Design review of an antibody Fv against ribosomal protein uL29

The target was bacterial large ribosomal subunit protein uL29: MAKKKDIRDMSNDQLTDQLSVLRKDLFNYEIEKLSGQLADTSQISKAKKNIARVKTLINKFNKDGEATNA

The starting Fv, numbered sequentially along each chain, was: VH: QVQLVQSGAEVKKPGASVKVSCKASGYTFTDYVMHWVRQAPGQGLEWMGYIYVKRSVIKYNEKFRGKATMTSDTSASTAYMELSSLRSDDTAVYYCARSDPAGTGMDYWGQGTTVTVSS VL: DIVMTQSPSTLSASVGDRVTITCKASQDTMGTYAWYQQKPGKAPKLLISDAFILQSGVPSRFSGSGSGTEFTLTISSLQPDDFATYFCQQETVLLATFGQGTKLEIK

This is the structural model for those sequences.
């Protein structure tokens, strides 16, 4: 039984890659909206929500690392 | 190697117009957003707008709508910004800067074009 | 309309100091936040993207953090090359807004 990797289990590098993908998705959705070509505008709010989740995990990861190495 | 080279300094009188160019090299011109940013003497940075050729999008900061006109020549990998009805408070350095559609910030900047408006 | 407010506006510091510059956005747009360094007569240089991602070729003494509406740039041990003006920025597809700048001067 294959499982999609939970973002909470991702490494900092994997989270950073995911963030780049989500940012590109959001940019394209926003552009499609500006040109009247976006059929499902809920994709913008979903992308923003997912970006926030990933950034929270990256920020926690970096904060814990900095505290240990400071 | 990514490079943005802008046209030279301009001295103009009030009421004139100016067209600043920004020639891109070292990357696929249409794949990136091109911004225009101004900086008046001793002041901060002020975003004017962007052009994104791949998606046929031009977005202006509303402050500059009607003042600035952004265009491009894809075959020359060159962005242009024309400023009309120049006033003395349009005196500034004007930068072009690119950004990745993934929102990575403005990673490469032109050297700036000084536009001086004086009578 | 987004206002980006930096503090302090001017900072005097010595080589080796740890310095922190703060940027506050008037609204949380869920946009990207970036930090730029500018030296006199030069174009700005991107240091940090998306609040914390260090750009290639930028020394590791630079770091960024923050979320929501408050963001910081930290230089862990100030070097002579770091005396410059620093700008924060918020960017969305719709607009970009810069902070007013922080001038970092040698003490």
């Amino acid at each position: 039984m294959a499982k999609k990797k939970d973002i909470r289990d991702m490494s900092n590098d994997q989270l950073t890659d995911q963030l780049s993908v989500l940012r590109k998705d959001l940019f394209n959705y926003e552009i499609e909206k500006l040109s009247g070509q976006l059929a499902d505008t809920s994709q913008i709010s979903k992308a923003k929500k997912n970006i926030a989740r990933v950034k929270t995990l990256i920020n926690k990861f970096n904060k814990d690392g900095e505290a240990t190495n400071a | 190697q990514v490079q943005l080279v802008q046209s030279g300094a301009e001295v103009k009188k009030p009421g004139a117009s100016v067209k600043v160019s920004c020639k891109a090299s070292g990357y696929t011109f249409t794949d990136y957003v091109m911004h225009w940013v101004r900086q008046a003497p001793g002041q901060g940075l002020e975003w004017m707008g962007y052009i994104y050729v791949k998606r046929s999008v031009i977005k202006y900061n509303e402050k500059f709508r009607g003042k600035a006109t952004m265009t491009s020549d894809t075959s020359a990998s060159t962005a242009y910004m024309e400023l009309s009805s120049l006033r003395s408070d349009d005196t500034a350095v004007y930068y072009c800067a690119r950004s990745d559609p993934a929102g990575t910030g403005m990673d490469y900047w032109g050297q700036g074009t000084t536009v001086t408006v004086s009578s | 309309d987004i206002v980006m407010t930096q503090s302090p506006s001017t900072l005097s510091a010595s080589v080796g100091d740890r310095v922190t510059i703060t940027c506050k956005a008037s609204q949380d747009t869920m946009g990207t936040y970036a930090w730029y360094q500018q030296k006199p007569g030069k174009a700005p240089k991107l240091l940090i993207s998306d609040a914390f991602i260090l750009q290639s070729g930028v020394p590791s003494r630079f770091s960024g953090s923050g979320s929501g509406t408050e963001f910081t740039l930290t230089i862990s041990s100030l070097q002579p090359d770091d005396f410059a003006t620093y700008f924060c920025q918020q960017e969305t597809v719709l607009l970009a807004t810069f902070g007013q700048g922080t001038k970092l001067e040698i003490k």

All structures and binding outcomes here were computed predictions, not measurements.

The first variant combined heavy-chain R55K and light-chain M30D. Arg55 had hydrogen-bonded to target Asn28 and rested on Ile31, while Met30 lay against target Lys48 and Ala52, with a backbone hydrogen bond to Arg23. With both swaps, predicted binding held steady, and the starting design remained the running best. Lys55 kept only Ile31. Asp30 formed a salt bridge with target Lys48 but sat near Glu30, so attraction and repulsion may have cancelled.

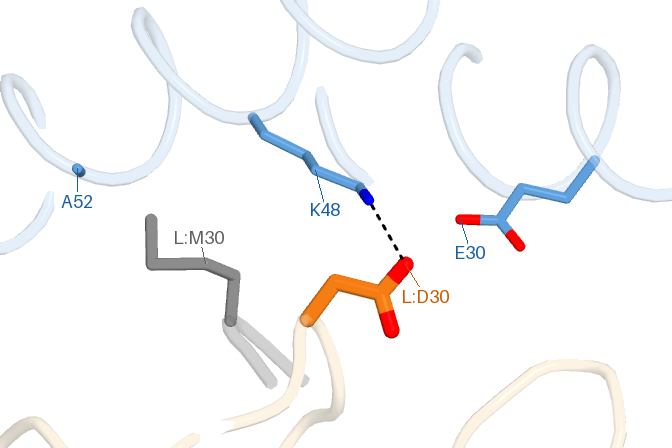
Light-chain M30D, with the old side chain gray, the new one orange, and target Glu30, Lys48 and Ala52 blue. Each close-up shows one of several predicted models, with close polar atoms joined by dashes; some don't hold up in repeat predictions, and the text doesn't count them.

Heavy-chain P101N and light-chain D50A replaced a proline resting on target Phe27 and an aspartate salt-bridged to target Arg23 and Lys55. Against the running best, predicted binding was worse. Asn101 kept Phe27 and hydrogen-bonded to target Asn28, which heavy-chain Arg55 released. Ala50 lost both salt bridges, a likely cost, though neither swap was tested alone.

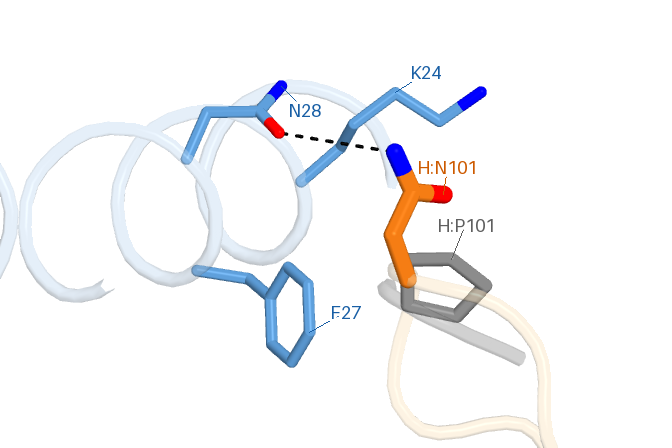
Heavy-chain P101N with target Lys24, Phe27 and Asn28.

Light-chain T29S and T32Y changed threonines that grazed target Lys48 and leaned on Arg23, respectively. No effect on affinity was expected, and neither swap was kept. Ser29 and Tyr32 made the same contacts as their predecessors.

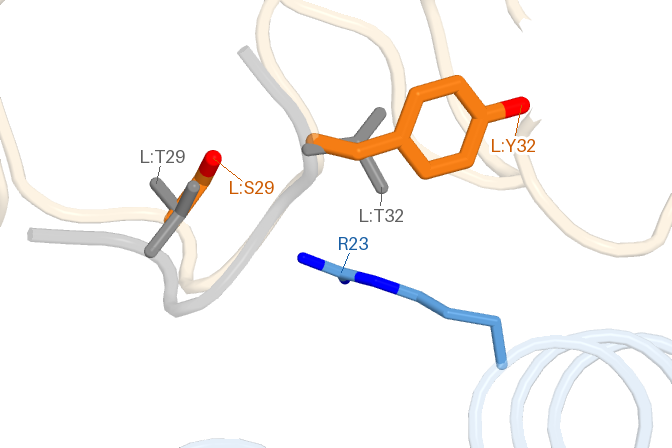
Light-chain T32Y and T29S with target Arg23.

Heavy-chain A102F and light-chain T32A altered residues lying against target Lys24 and Arg23, respectively. This variant was predicted to bind less strongly than the running best. It could not be placed reliably on the target, so no contacts were available to explain the loss.

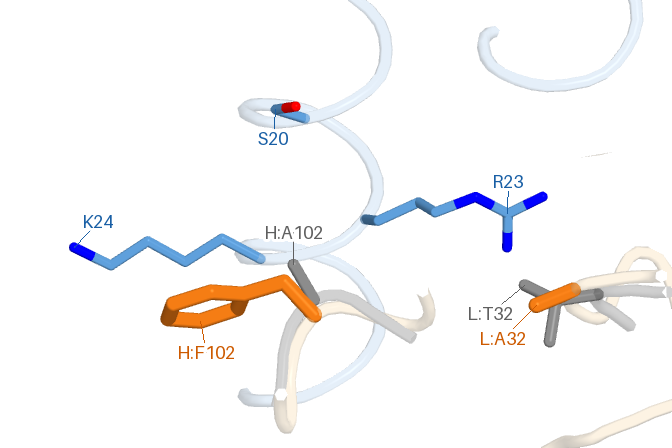
Heavy-chain A102F and light-chain T32A with target Ser20, Arg23 and Lys24.

Light-chain M30D then came alone, replacing the methionine that touched target Arg23, Lys48 and Ala52. Carrying it, the binder formed a modelled interaction that matched the running best, and Met30 stayed. Asp30 retained the backbone bond to Arg23 and again paired with Lys48 close to target Glu30, suggesting that a salt bridge bought little beside a like charge.

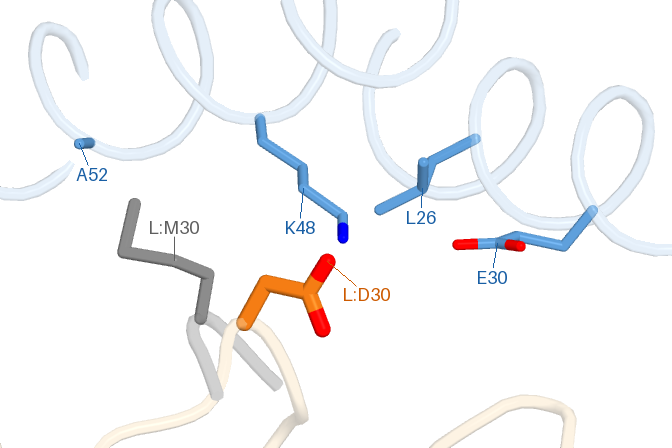
Light-chain M30D with target Leu26, Glu30, Lys48 and Ala52.

Heavy-chain V53A and T104I changed two residues with no consistent target contact. Introducing them tightened predicted binding, and this variant became the running best. Neither new residue held a contact either. Heavy-chain Tyr52 gained target Ile31, while heavy-chain Arg55 lost its bond to target Asn28 and light-chain Phe52 left target Lys55. These shifts did not clearly explain the gain.

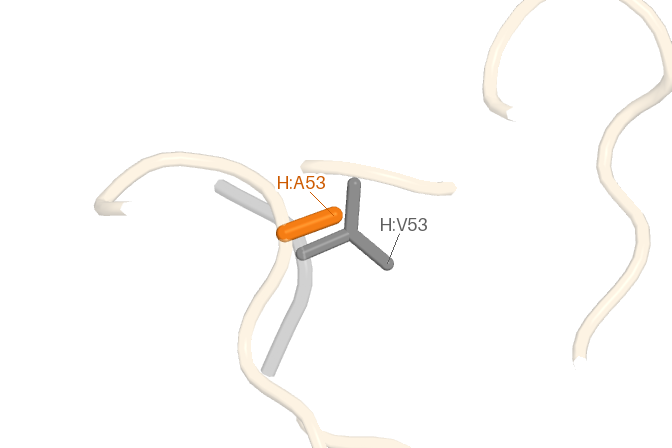
Heavy-chain V53A, with no target residue near enough to draw.

Light-chain D50L replaced the aspartate that was salt-bridged to target Arg23. Compared with the running best, the prediction was far worse. Leu50 only brushed target Ser20 and Arg23, although heavy-chain Ala102 gained contact with target Lys24. Leucine is roughly aspartate's shape but uncharged, so this lone swap pointed to the importance of the negative charge.

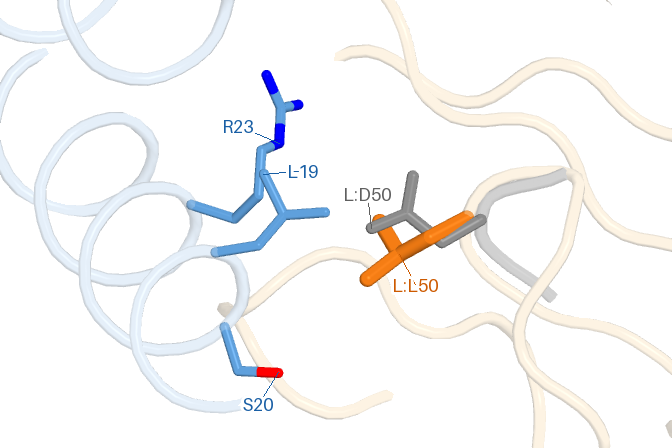
Light-chain D50L with target Leu19, Ser20 and Arg23.

Light-chain V93F replaced a valine nestled against target Phe27, Glu30 and Ile31. The predicted effect on affinity was detrimental. Phe93 touched the same residues, but neighboring light-chain Leu94 lost target Leu34, suggesting that the ring disturbed an already close fit against the helix.

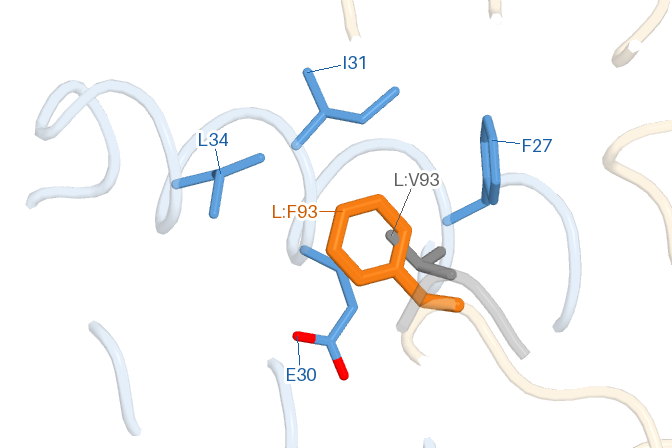
Light-chain V93F with target Phe27, Glu30, Ile31 and Leu34.

Heavy-chain R55Y came with light-chain T32Y and D50L. Arg55 had touched target Ile31 and hydrogen-bonded to Gln37, while Thr32 grazed target Arg23 and Asp50 paired with it. The variant was computed to bind less strongly than the running best. Tyr55 lay against target Ile31, Glu32 and Gln37. Tyr32 met target Phe27 and Arg23, bonding to the latter's backbone, and Leu50 met target Ser20 and Arg23. The drop was smaller than with D50L alone, so these contacts may have partly offset the missing salt bridge.

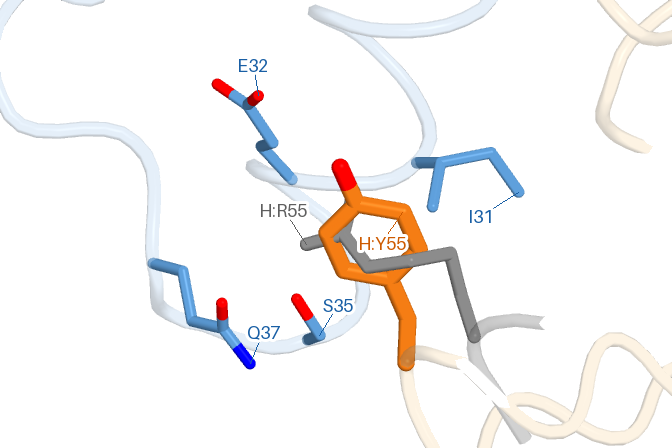
Heavy-chain R55Y with target Ile31, Glu32, Ser35 and Gln37.

Heavy-chain Y50G and Y52R were joined by light-chain D50R. Tyr50 had skimmed target Ile31 and Leu34, Tyr52 covered target Phe27 and Ile31, and Asp50 paired with target Arg23. Carrying these swaps, the binder formed a far weaker predicted interaction than the running best. No dependable pose emerged. Repulsion from Arg23 and the loss of aromatic packing were both plausible causes.

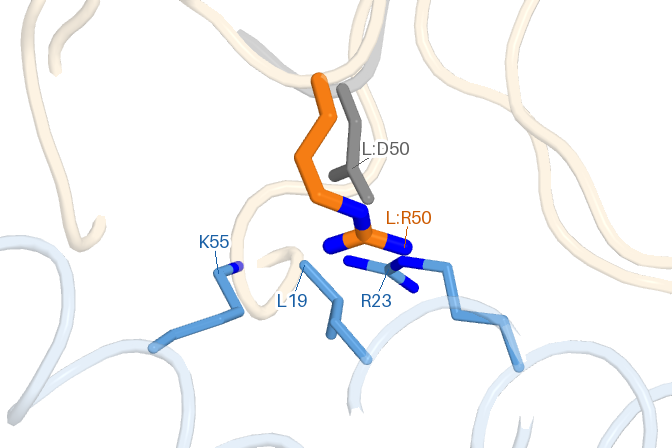
Light-chain D50R, laid onto the earlier design's pose, with target Leu19, Arg23 and Lys55.

Light-chain A51V and V93F changed an alanine with no stable contact and the valine against target Phe27, Glu30 and Ile31. With them, predicted binding loosened. Val51 stayed out of contact and Phe93 kept only Phe27, again consistent with a poor fit for the ring.

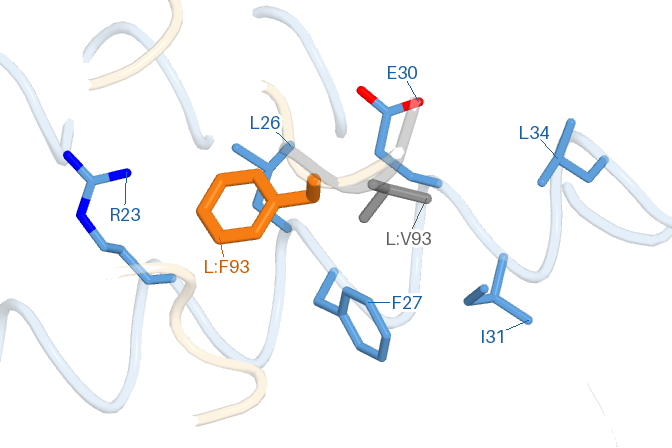
Light-chain V93F with target residues including Phe27, Glu30 and Ile31.

Heavy-chain R55I came with light-chain G31D and V93I. Arg55 had engaged target Ile31 and Gln37, Gly31 grazed target Arg23 and Lys55, and Val93 met target Phe27, Glu30 and Ile31. Relative to the running best, computed binding was worse. Ile55 lost the Gln37 bond, Asp31 found no salt bridge, and both Ile93 and heavy-chain Tyr52 lost target Ile31. Thinner packing there may have contributed.

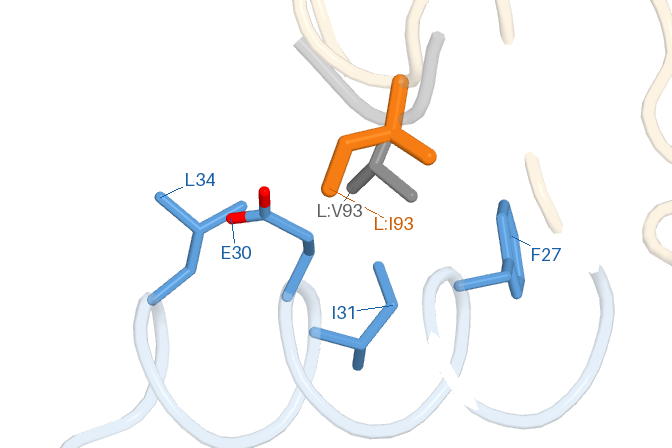
Light-chain V93I with target Phe27, Glu30, Ile31 and Leu34.

Light-chain T29D and V93F replaced the threonine brushing target Lys48 and the valine on target Phe27, Glu30 and Ile31. The expected effect on affinity was unfavorable. Asp29 made no lasting contact, Phe93 traded target Ile31 for Leu26, and light-chain Met30 lost its backbone bond to target Arg23, perhaps as the loops adjusted to the ring.

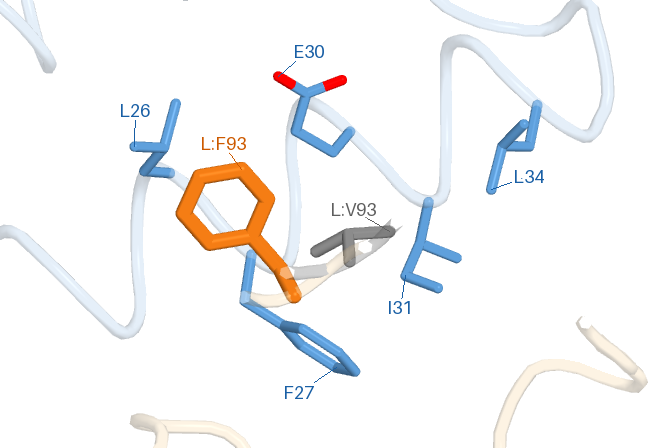
Light-chain V93F with target Leu26, Phe27, Glu30, Ile31 and Leu34.

Heavy-chain P101A and light-chain L94D changed residues resting on target Phe27 and Leu34, respectively. The variant was predicted to bind less strongly than the running best. Ala101 kept Phe27, but Asp94 scarcely reached Leu34, and light-chain Met30 lost target Ala52. A charged group was probably a poor partner for leucine, though the proline's stiffness could also have mattered.

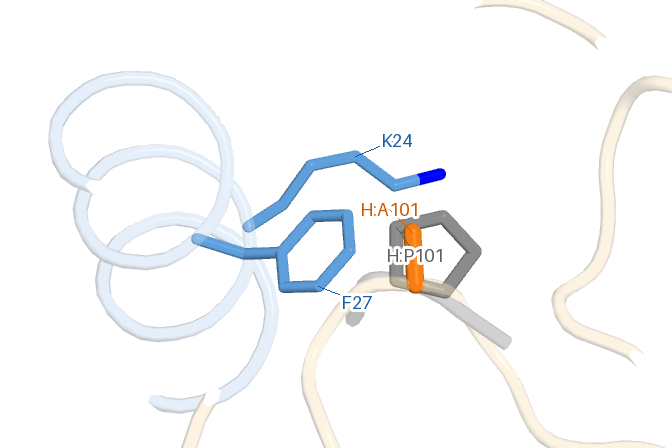
Heavy-chain P101A with target Lys24 and Phe27.

Light-chain F52I replaced a ring in light contact with target Ile58 and Asn62. Carrying it, the binder formed a stronger predicted interaction and became the running best. Ile52 settled against Ile58, heavy-chain Ile104 reached target Arg23, and light-chain Gly31 and Asp50 gained backbone hydrogen bonds with target Lys55. Light-chain Met30 gave up target Arg23 and Ala52. The smaller, branched side chain may have let the loops seat more closely.

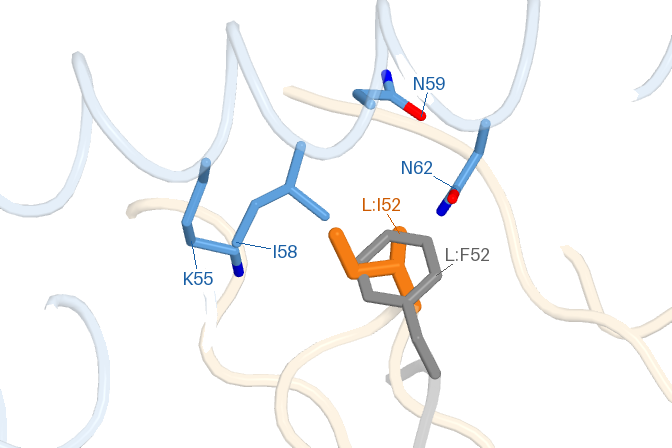
Light-chain F52I with target Lys55, Ile58, Asn59 and Asn62.

Heavy-chain G103I came with light-chain Y33L and A96S. Gly103 had grazed target Arg23, and the other two had no regular contact. With these swaps, predicted binding tightened, giving a new running best. Ile103 still only grazed Arg23, and Leu33 and Ser96 stayed off the target, so the contacts left the gain unexplained.

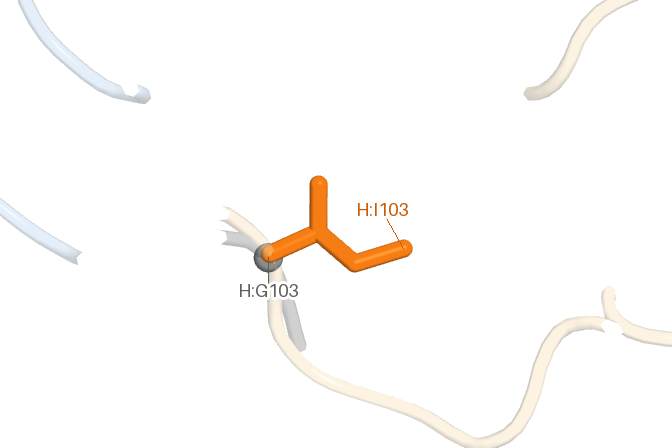
Heavy-chain G103I, with no target residue near enough to draw.

Heavy-chain I104Q was combined with light-chain T29D and V93F. Ile104 had leaned on target Arg23, Thr29 had no firm contact, and Val93 met target Phe27, Glu30 and Ile31. Against the running best, predicted binding was far worse. Phe93 kept the valine's partners and Asp29 found none, but Gln104 left Arg23 and both backbone bonds with target Lys55 disappeared. Losing the isoleucine's packing may have compounded the cost of the ring.

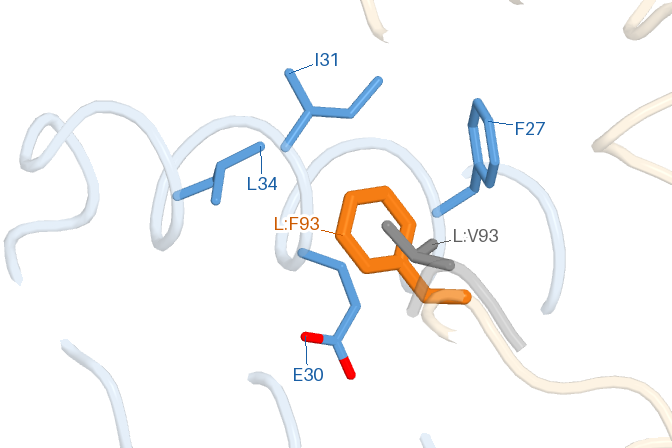
Light-chain V93F with target Phe27, Glu30, Ile31 and Leu34.

The best design carried heavy-chain V53A, G103I and T104I with light-chain Y33L, F52I and A96S. It had a confidently modelled interface and was predicted to bind far better than the start: VH: QVQLVQSGAEVKKPGASVKVSCKASGYTFTDYVMHWVRQAPGQGLEWMGYIYAKRSVIKYNEKFRGKATMTSDTSASTAYMELSSLRSDDTAVYYCARSDPAIIGMDYWGQGTTVTVSS VL: DIVMTQSPSTLSASVGDRVTITCKASQDTMGTLAWYQQKPGKAPKLLISDAIILQSGVPSRFSGSGSGTEFTLTISSLQPDDFATYFCQQETVLLSTFGQGTKLEIK

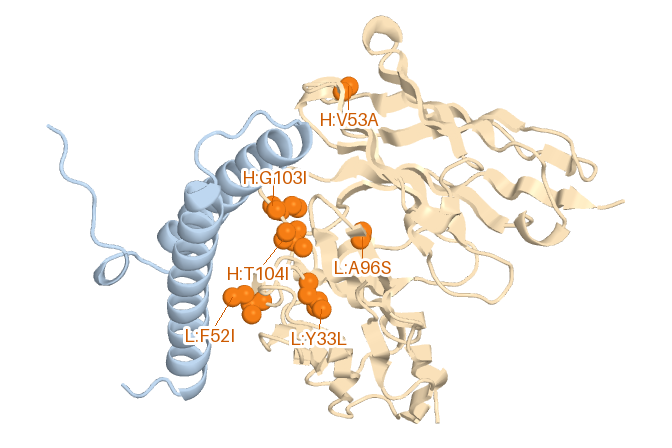
The final complex, with the target pale blue, the binder pale orange and side chains that differ from the start as orange spheres.

Overall, the predictions favored hydrophobic cover for target Phe27 and Ile31, supplied by heavy-chain Val33, Tyr52, Val57 and Pro101 and a compact light-chain Val93, with heavy-chain Arg55 also bonding to target Gln37. They favored an acidic side chain at light-chain position 50, facing target Arg23 and Lys55, and isoleucine over phenylalanine at light-chain position 52, which joined light-chain Ile53 against target Ile58. Heavy-chain Ile104 supplied nonpolar packing on target Arg23, though it was never tested alone. Swaps with little direct contact also helped, but only groups could be credited.

The predictions went against removing the charge of light-chain Asp50 or enlarging light-chain Val93 and, less certainly, against putting charges at heavy-chain position 52 or light-chain position 94. Extra aspartates at light-chain positions 29 to 31 brought no predicted gain, despite the basic target residues nearby.